Interviewer: The site on the Deinococcus DNA mismatch repair protein MutT mixes exposed hydrophobic side chains with charges of both signs, so a nanobody has to cover the greasy parts without stranding the polar ones.

The target sequence is: MQRVRAILIEKDHVALIHREKMLEGAPVQYYVFPGGGIEAGETPEEGVRREILEELGLEIEVSSLFAELHGQSHEGFFVCKVRGGTFGTGQGPEFSGLGNGTYTPVWVPLSRLADLPVLPEAVKTRLLETHF

The starting nanobody is: QVQLVESGGGLVQPRGSLRLSCAASGFDLSDNLMSWYRQAPGKEREMVSTIFWLSGRTNYSDSVKGRFTISRDNAKNTVYLHMNSLKPEDTAVYYCNALSPDEFPWGQGTQVTVSS

Folding the sequences together gives this model.
């Protein structure tokens, strides 16, 4: 497993990252689950805890594996529970000076997910079919 | 790696019809939002239509609503754009795109020319 993502649900809202960027002159926007690459010497759980603290400013407990995808990289999606911190206080990728577009943490109502470009779609679909 | 190959472009008369195809290889499309974009000479590339692969939910730009239909064939890993009631303003290179969290592969494009 090379990458990890969190499924964080509170009060019928899911925590996502809103991305906006320009690709070949076309504006593109979409939503992804917060997370990133596992670092050397980390377990998947350690990686997702680190990524969520960095991106969202939240302390989490990792409960279970929700989904795995085998695309260009092996990616795990974990059900998590908030244990502390303050949403939106992370030191996310914007501090790295890396390039094109914006990253904005947001709480998105589950009732609106079907109509939003949330990726990967397989995980969005499973989330919509799952009772939390 | 991920490869997208568009085909089906050509010269067509006004009010004519054309079907574009985008064949995908090197990945499972089930994790993607698939799109058609177009770029007319001297203009920026613009979204034409999108389809969520799993749900089949579609969106269209206002300029093509009611004239164009996006569809997919799961067995062939292929996205189609059915273009009807074509206008000279639809003349452009049409590009297929696969949107995922980490990459945004484009096809090489296929030329559509609607004669005036």
């Amino acid at each position: 497993m090379q990458r990890v993502r969190a499924i964080l649900i509170e009060k019928d809202h899911v925590a996502l990252i809103h991305r906006e960027k320009m690709l070949e002159g076309a504006p593109v926007q979409y939503y992804v689950f917060p997370g990133g690459g596992i670092e050397a010497g980390e377990t998947p759980e350690e990686g997702v805890r680190r990524e969520i603290l960095e991106e969202l400013g939240l302390e989490i407990e990792v409960s279970s594996l929700f989904a795995e995808l085998h695309g260009q990289s092996h990616e795990g999606f974990f059900v998590c529970k908030v244990r502390g911190g303050t949403f939106g206080t992370g030191q996310g990728p914007e501090f790295s000076g890396l390039g094109n577009g914006t990253y904005t943490p947001v709480w998105v109502p589950l009732s609106r997910l079907a109509d939003l470009p949330v990726l990967p779609e397989a995980v969005k679909t499973r989330l919509l079919e799952t009772h939390f | 790696q991920v490869q997208l190959v568009e085909s089906g472009g050509g010269l067509v008369q006004p009010r004519g019809s054309l079907r574009l195809s985008c064949a995908a290889s090197g990945f499972d499309l089930s994790d993607n939002l698939m799109s058609w974009y177009r770029q007319a000479p001297g203009k920026e590339r613009e979204m034409v239509s999108t389809i969520f692969w799993l749900s089949g939910r579609t969106n269209y730009s206002d300029s093509v609503k009611g004239r164009f239909t996006i569809s997919r064939d799961n067995a062939k890993n292929t996205v189609y754009l059915h273009m009807n009631s074509l206008k000279p303003e639809d003349t452009a290179v049409y590009y297929c795109n696969a949107l995922s969290p980490d990459e945004f592969p484009w096809g090489q494009g296929t030329q559509v020319t609607v004669s005036s």

Where does it make contact?

Designer: With each chain numbered sequentially, without an antibody scheme, the binder's CDR2 loop hydrogen-bonds to target Glu121, and its Arg57 pairs with target Asp115. CDR3 lies against target Lys21, Tyr30 and Leu119. All structures and binding effects here are computed from a model of the interface, not measured.

Interviewer: Change the binder's aspartate 31 to asparagine and aspartate 102 to tyrosine. Does this design or the start bind more tightly?

Designer: This one, by prediction, so it becomes the working design. Asn31 keeps the contact with target Pro120 and adds a hydrogen bond to the Ala122 backbone. Asp102 has no steady partner, whereas Tyr102 packs against target Arg3 and hydrogen-bonds to Glu75. Shedding negative charge near target glutamates may help, though neither substitution can be credited alone.

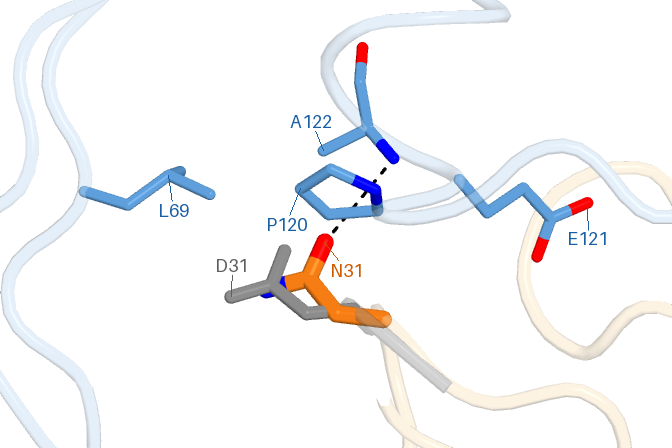
Aspartate 31 to asparagine near target Pro120, Glu121 and Ala122, with the old side chain gray, the new orange and target residues blue. The close-ups each come from a single predicted structure, whose polar contacts are dashed; the discussion ignores those that don't recur across predictions.

Interviewer: Is phenylalanine 52 to leucine, with proline 101 to serine, beneficial?

Designer: No, the pair is predicted to be detrimental and is dropped. Leu52 retains target Glu121 but loses Pro117. Ser101 trades proline's packing on target Val32 and Leu119 for a backbone hydrogen bond to Arg5. New contacts elsewhere apparently fail to compensate.

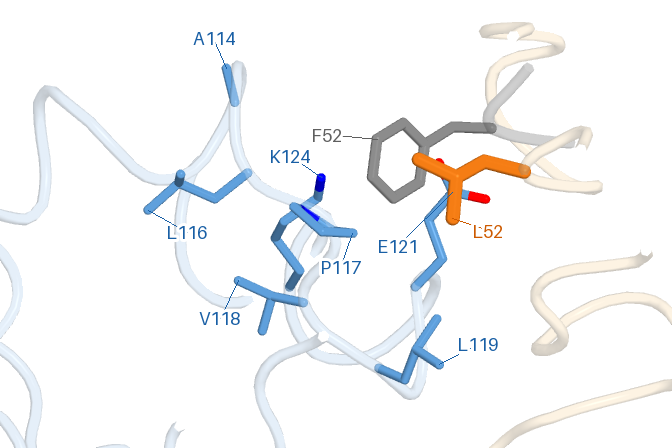
Phenylalanine 52 to leucine beside target Pro117 and Glu121.

Interviewer: What do phenylalanine 52 to arginine, arginine 57 to serine and tyrosine 102 to aspartate do?

Designer: They severely impair predicted binding, leaving no reliable placement on the target. They remove the ring against target Pro117, the salt bridge to Asp115 and the ring against Arg3, and any of these could matter.

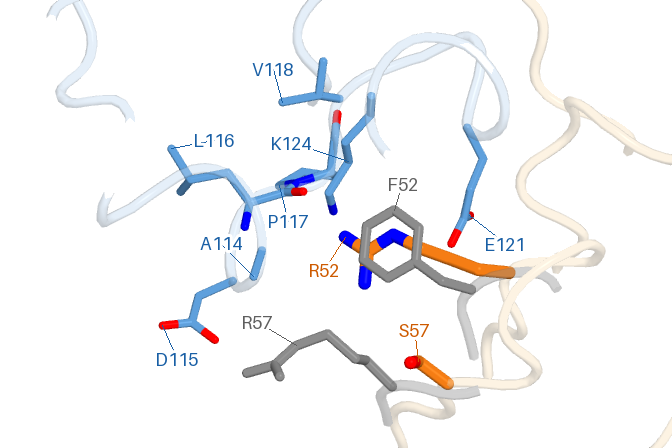
Phenylalanine 52 to arginine and arginine 57 to serine near target Asp115, Pro117 and Glu121.

Interviewer: What is the expected effect of serine 55 to phenylalanine, tyrosine 102 to methionine and glutamate 103 to glutamine?

Designer: Much weaker binding, with no trustworthy pose. Ser55 and Tyr102 donate hydrogen bonds to target Glu121 and Glu75 respectively, which the new side chains cannot do. Glu103 only grazes target Gln72, so it has less to lose.

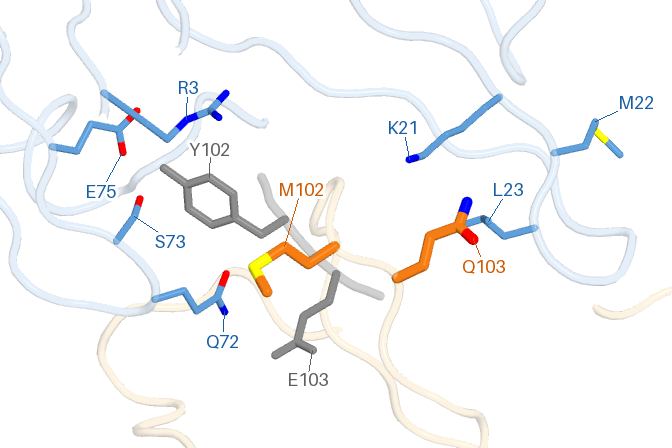
Tyrosine 102 to methionine and glutamate 103 to glutamine, overlaid on the earlier pose near target Arg3, Gln72 and Glu75.

Interviewer: Which way does affinity move with leucine 33 to tyrosine, arginine 57 to tryptophan and tyrosine 102 to arginine?

Designer: Sharply downward in the prediction, and the pose becomes uncertain. Tryptophan cannot form the salt bridge to target Asp115, Arg102 would bring positive charge toward target Arg3, and Tyr33 adds bulk near target Pro117. The blame cannot be divided.

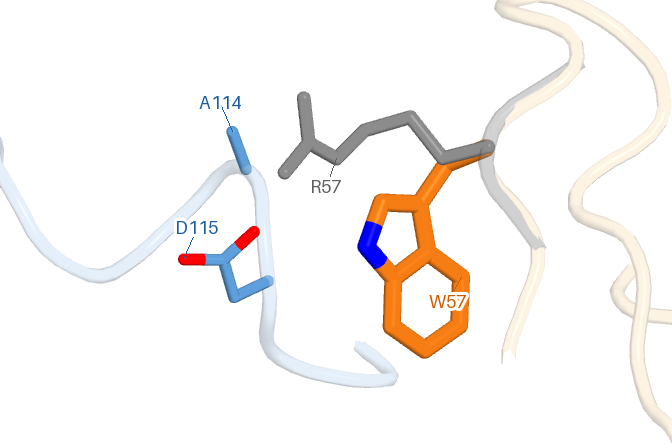
Arginine 57 to tryptophan, overlaid on the earlier pose beside target Ala114 and Asp115.

Interviewer: Compare the working design with one carrying phenylalanine 52 to leucine, serine 100 to asparagine and glutamate 103 to leucine.

Designer: The variant is predicted to bind more tightly, and all three carry forward. This time Leu52 keeps both target Pro117 and Glu121. Leu103 packs against target Gln72, which glutamate only brushes, while position 100 stays marginal. A hydrogen bond to target Glu121 is lost from binder Trp53, and another appears from Asn31.

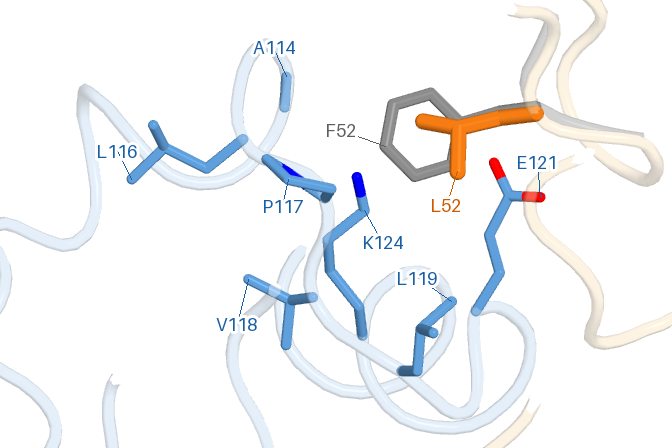
Phenylalanine 52 to leucine among target Leu116, Pro117 and Glu121.

Interviewer: Does asparagine 32 to phenylalanine help?

Designer: Yes, it is predicted to help, and it stays. Asn32 skims target Leu119 and Phe32 has no steady target contact, so direct packing does not explain the gain. Binder Asn100 now hydrogen-bonds to target Gln72, suggesting an indirect effect on the loops.

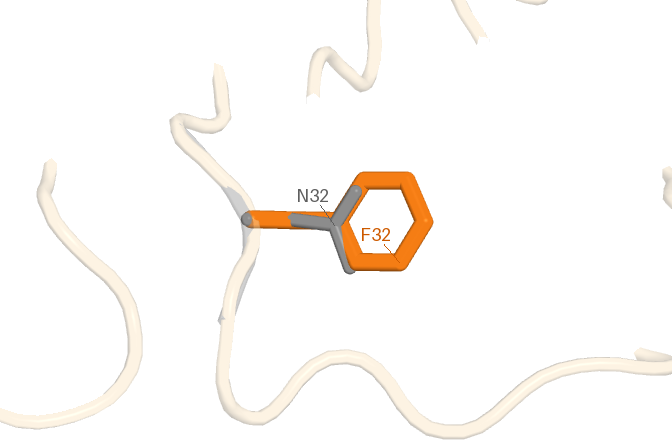
Asparagine 32 to phenylalanine, with no target residue close enough to draw.

Interviewer: Explain the effect of leucine 33 to valine, leucine 99 to phenylalanine and asparagine 100 to glycine.

Designer: Modelled binding is badly impaired. Val33 packs on target Leu119, but position 99 moves from target Tyr30 to Val28, and Gly100 exchanges the bond to Gln72 for a backbone bond to Tyr30. Binder Asn31 also loses its hold on target Pro120 through Ala122, so the disturbance seems to spread.

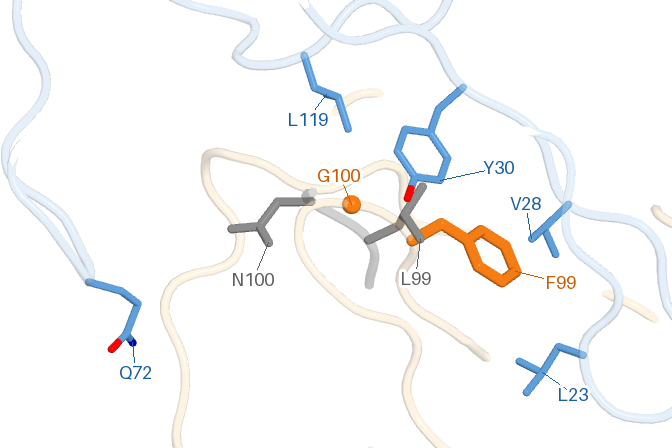
Leucine 99 to phenylalanine and asparagine 100 to glycine near target Val28, Tyr30 and Gln72.

Interviewer: What should we expect from proline 101 to serine alone?

Designer: A large predicted loss. Proline rests on target Val32 and Leu119, while serine makes only glancing contacts, and binder Leu52 slips off target Pro117. With these neighbors, serine apparently cannot make up for the ring's packing.

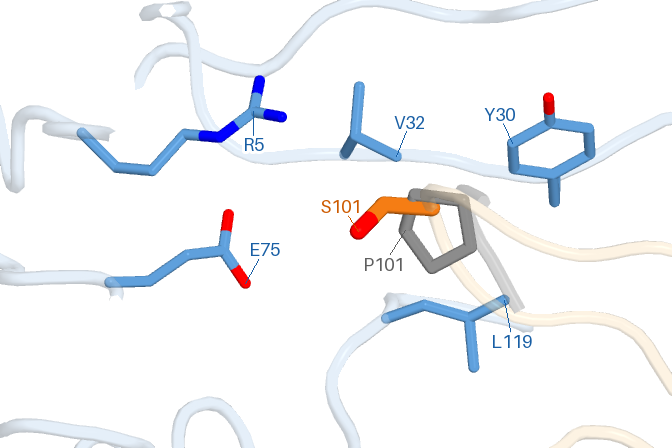
Proline 101 to serine near target Arg5, Val32 and Leu119.

Interviewer: Where does tyrosine 102 to glycine take affinity?

Designer: Down, according to the model. Tyr102 packs against target Arg3, Gln72 and Glu75 and hydrogen-bonds to Arg5 and Glu75. Glycine hardly reaches Gln72, and binder Asn100 loses its bond there. This isolated substitution suggests that the tyrosine side chain contributes.

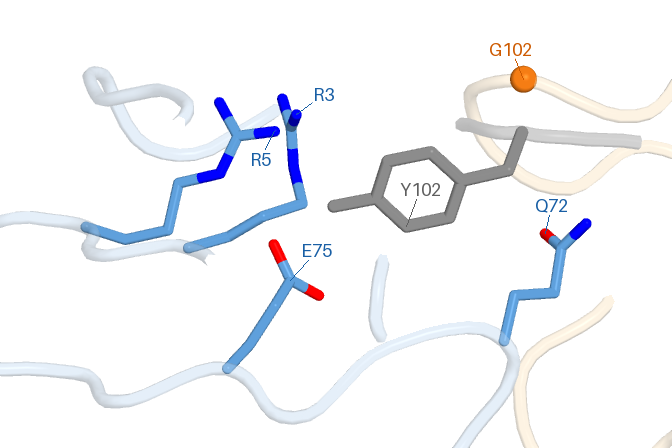
Tyrosine 102 to glycine beside target Arg3, Arg5, Gln72 and Glu75.

Interviewer: Which binds more tightly, the working design or its leucine 54 to proline variant?

Designer: The working design, by a wide predicted margin; the variant finds no convincing pose. Leu54 packs against target Glu121 and Ala122 and bonds to Glu121 through its backbone. Proline lacks an amide hydrogen and restricts the backbone, which probably disrupts that arrangement.

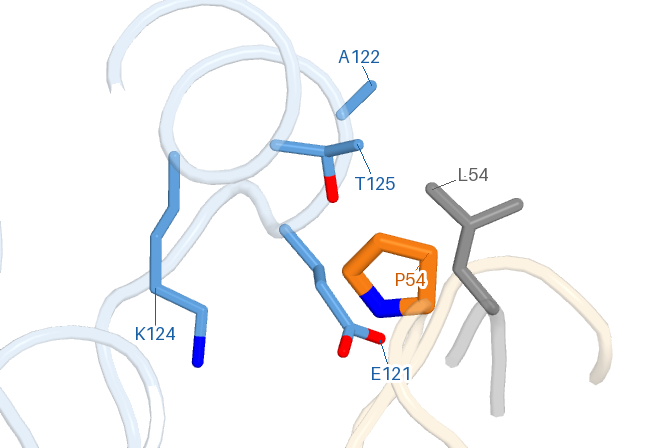
Leucine 54 to proline, overlaid on the earlier pose beside target Glu121 and Ala122.

Interviewer: Are leucine 99 to isoleucine, proline 101 to serine and phenylalanine 104 to aspartate beneficial together?

Designer: Yes, the prediction improves, and all three join the working design. Ile99 keeps target Tyr30 and adds Lys21. Asp104 replaces packing on target Leu23 with a salt bridge to Lys21. The pose shifts, with Ser101 against target Val32 and binder Leu33 packing on Leu119. That rearrangement may be why serine is now tolerated.

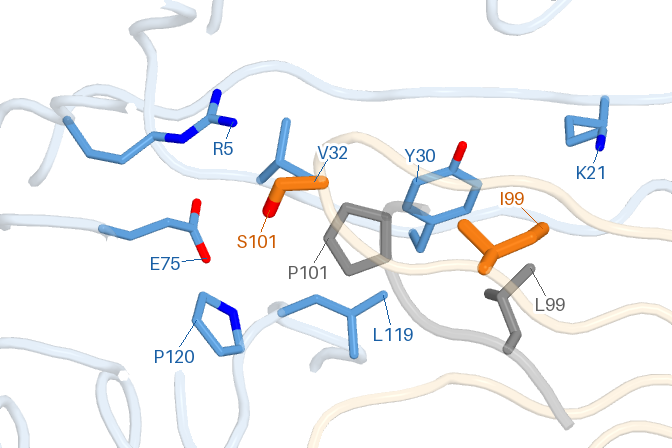
Proline 101 to serine and leucine 99 to isoleucine near target Lys21, Tyr30 and Val32.

Interviewer: What do asparagine 31 to leucine, leucine 54 to isoleucine and isoleucine 99 to tyrosine do?

Designer: They greatly weaken predicted binding, and no dependable pose emerges. Leucine's side chain cannot reproduce the hydrogen bonds of Asn31 to the target backbone at Glu121 and Ala122. Branching at 54 or bulk at 99 could also interfere.

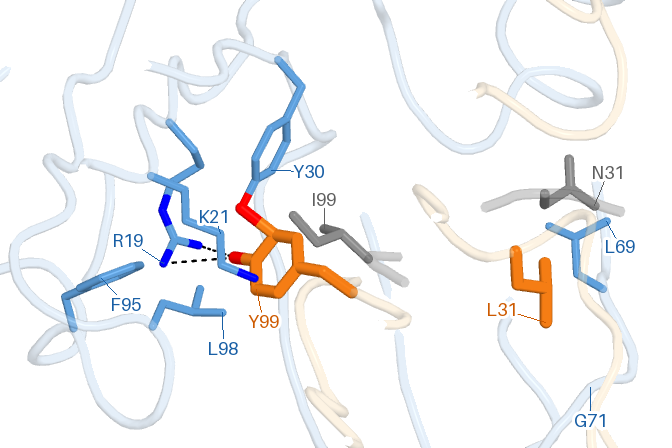
Asparagine 31 to leucine and isoleucine 99 to tyrosine, with target Lys21, Tyr30 and Leu69 among the residues drawn.

Interviewer: What is the expected effect of methionine 34 to valine?

Designer: Stronger binding is expected, so it is kept. Neither side chain steadily touches the target, but binder Trp53 regains its backbone bond to target Glu121, and binder Val2 meets target Gln72. Altered packing within the nanobody may reposition the loops.

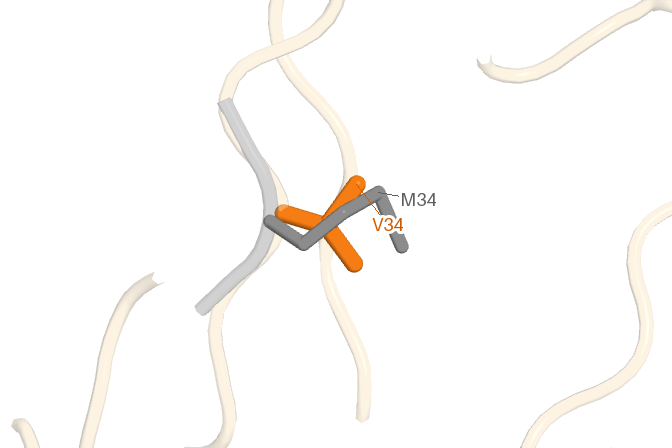
Methionine 34 to valine, with no target residue near enough to show.

Interviewer: Which direction does affinity take with isoleucine 99 to tryptophan?

Designer: Steeply downward, as computed. Tryptophan keeps target Tyr30 and reaches Val32 and Leu119, but leaves Lys21. Binder Leu33 loses target Leu119, and Tyr102 loses its bond to the target's Gln72 backbone. The large ring seems to displace its neighbors, despite new contacts.

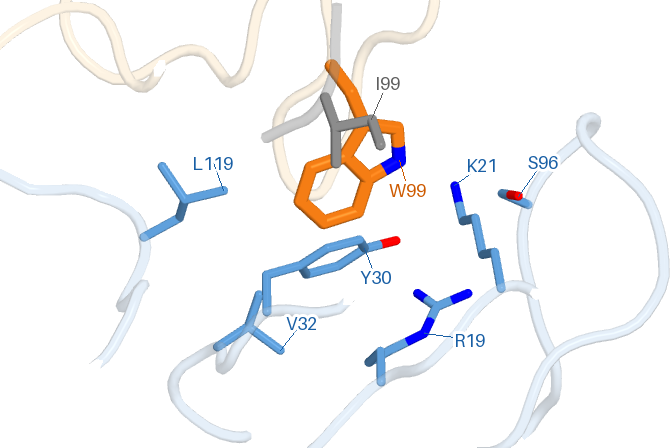
Isoleucine 99 to tryptophan among target Lys21, Tyr30, Val32 and Leu119.

Interviewer: How does a design with phenylalanine 32 to leucine, leucine 33 to phenylalanine and arginine 57 to tyrosine compare?

Designer: The working design is predicted to bind far better, and the variant has no secure pose. Phe32 has little target contact to lose, but a ring at 33 may crowd target Tyr30 and Leu119. Tyrosine is also unlikely to match the bonds from Arg57 to the target backbone at Ala114 and Asp115.

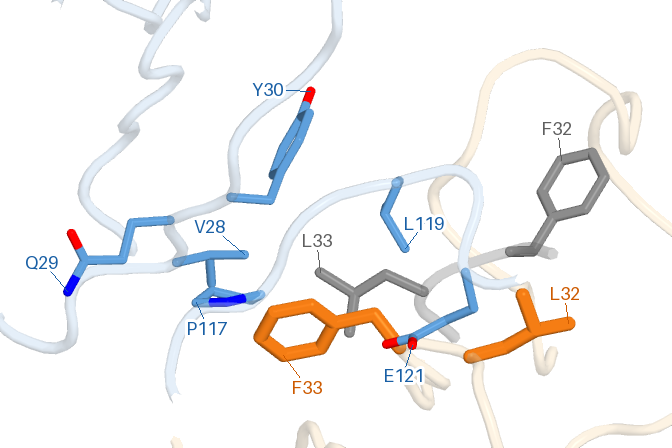
Leucine 33 to phenylalanine and phenylalanine 32 to leucine near target Tyr30 and Leu119.

Interviewer: Is there a benefit from leucine 33 to asparagine, threonine 50 to tyrosine and tyrosine 102 to histidine?

Designer: No, they are predicted to be very detrimental, with no settled pose. Asn33 puts a polar group where leucine meets target Leu119, Tyr50 adds bulk near target Val28, and histidine may not reach the target backbone at Gln72 and Ser73 as tyrosine does.

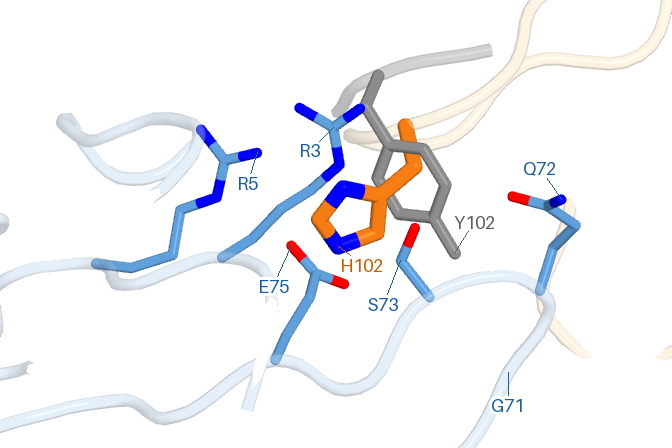
Tyrosine 102 to histidine, overlaid on the earlier pose near target Arg3, Gln72, Ser73 and Glu75.

Interviewer: What does serine 101 to glycine do?

Designer: It impairs predicted binding, so serine stays. Packing on target Val32 dwindles to faint contacts, and binder Leu33 loses target Tyr30, while framework contacts rearrange. A side chain here probably helps seat the loop.

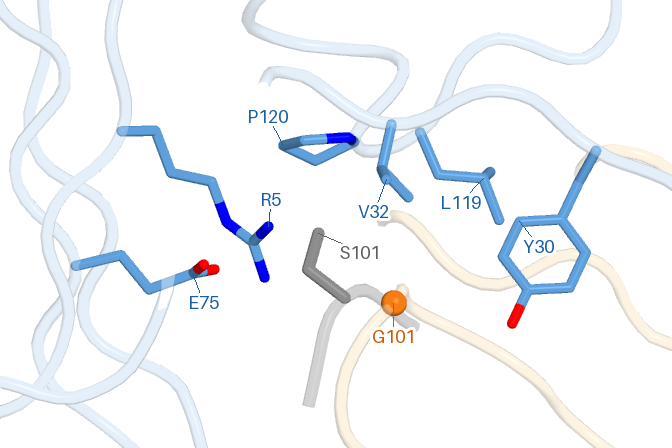
Serine 101 to glycine near target Tyr30, Val32 and Leu119.

Interviewer: Which design is best overall?

Designer: The one completed by methionine 34 to valine. It has a confidently modelled interface and is predicted to bind far better than the start.

Its sequence is: QVQLVESGGGLVQPRGSLRLSCAASGFDLSNFLVSWYRQAPGKEREMVSTILWLSGRTNYSDSVKGRFTISRDNAKNTVYLHMNSLKPEDTAVYYCNAINSYLDPWGQGTQVTVSS

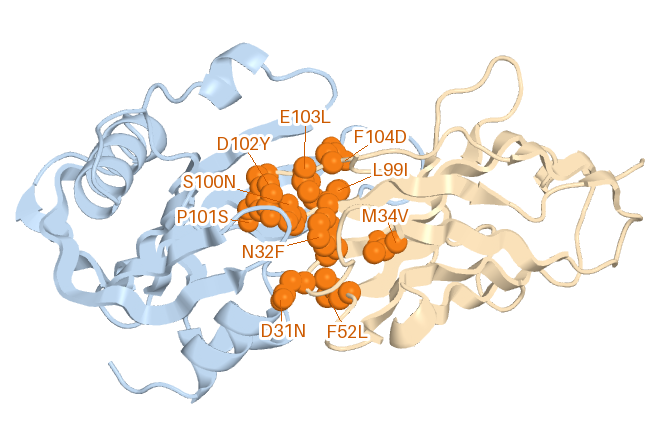
The whole final complex, target pale blue and binder pale orange, with side chains that differ from the start as orange spheres.

Interviewer: What does this target want from a binder?

Designer: The predictions favor hydrogen-bond donors around target Glu121, from Asn31, Ser55 and the backbone at binder positions 53 and 54, with Arg57 beside target Asp115. They favor medium-sized aliphatic side chains at binder positions 33, 52 and 99, against target Tyr30, Pro117 and Leu119. Tyr102 covers the patch around target Arg3 and Glu75, Leu103 meets Gln72, and Asp104 pairs with Lys21. Several of these preferences rest on grouped substitutions. Binder Phe32 and Val34 seem to help indirectly, and the choice of proline or serine at 101 depends on its neighbors.

The clearest things to avoid are proline at 54, tryptophan at 99 and glycine at 101 or 102. Other rings at 99 and replacements of Leu33 or Arg57 also fare poorly, though only ever in combination with other substitutions.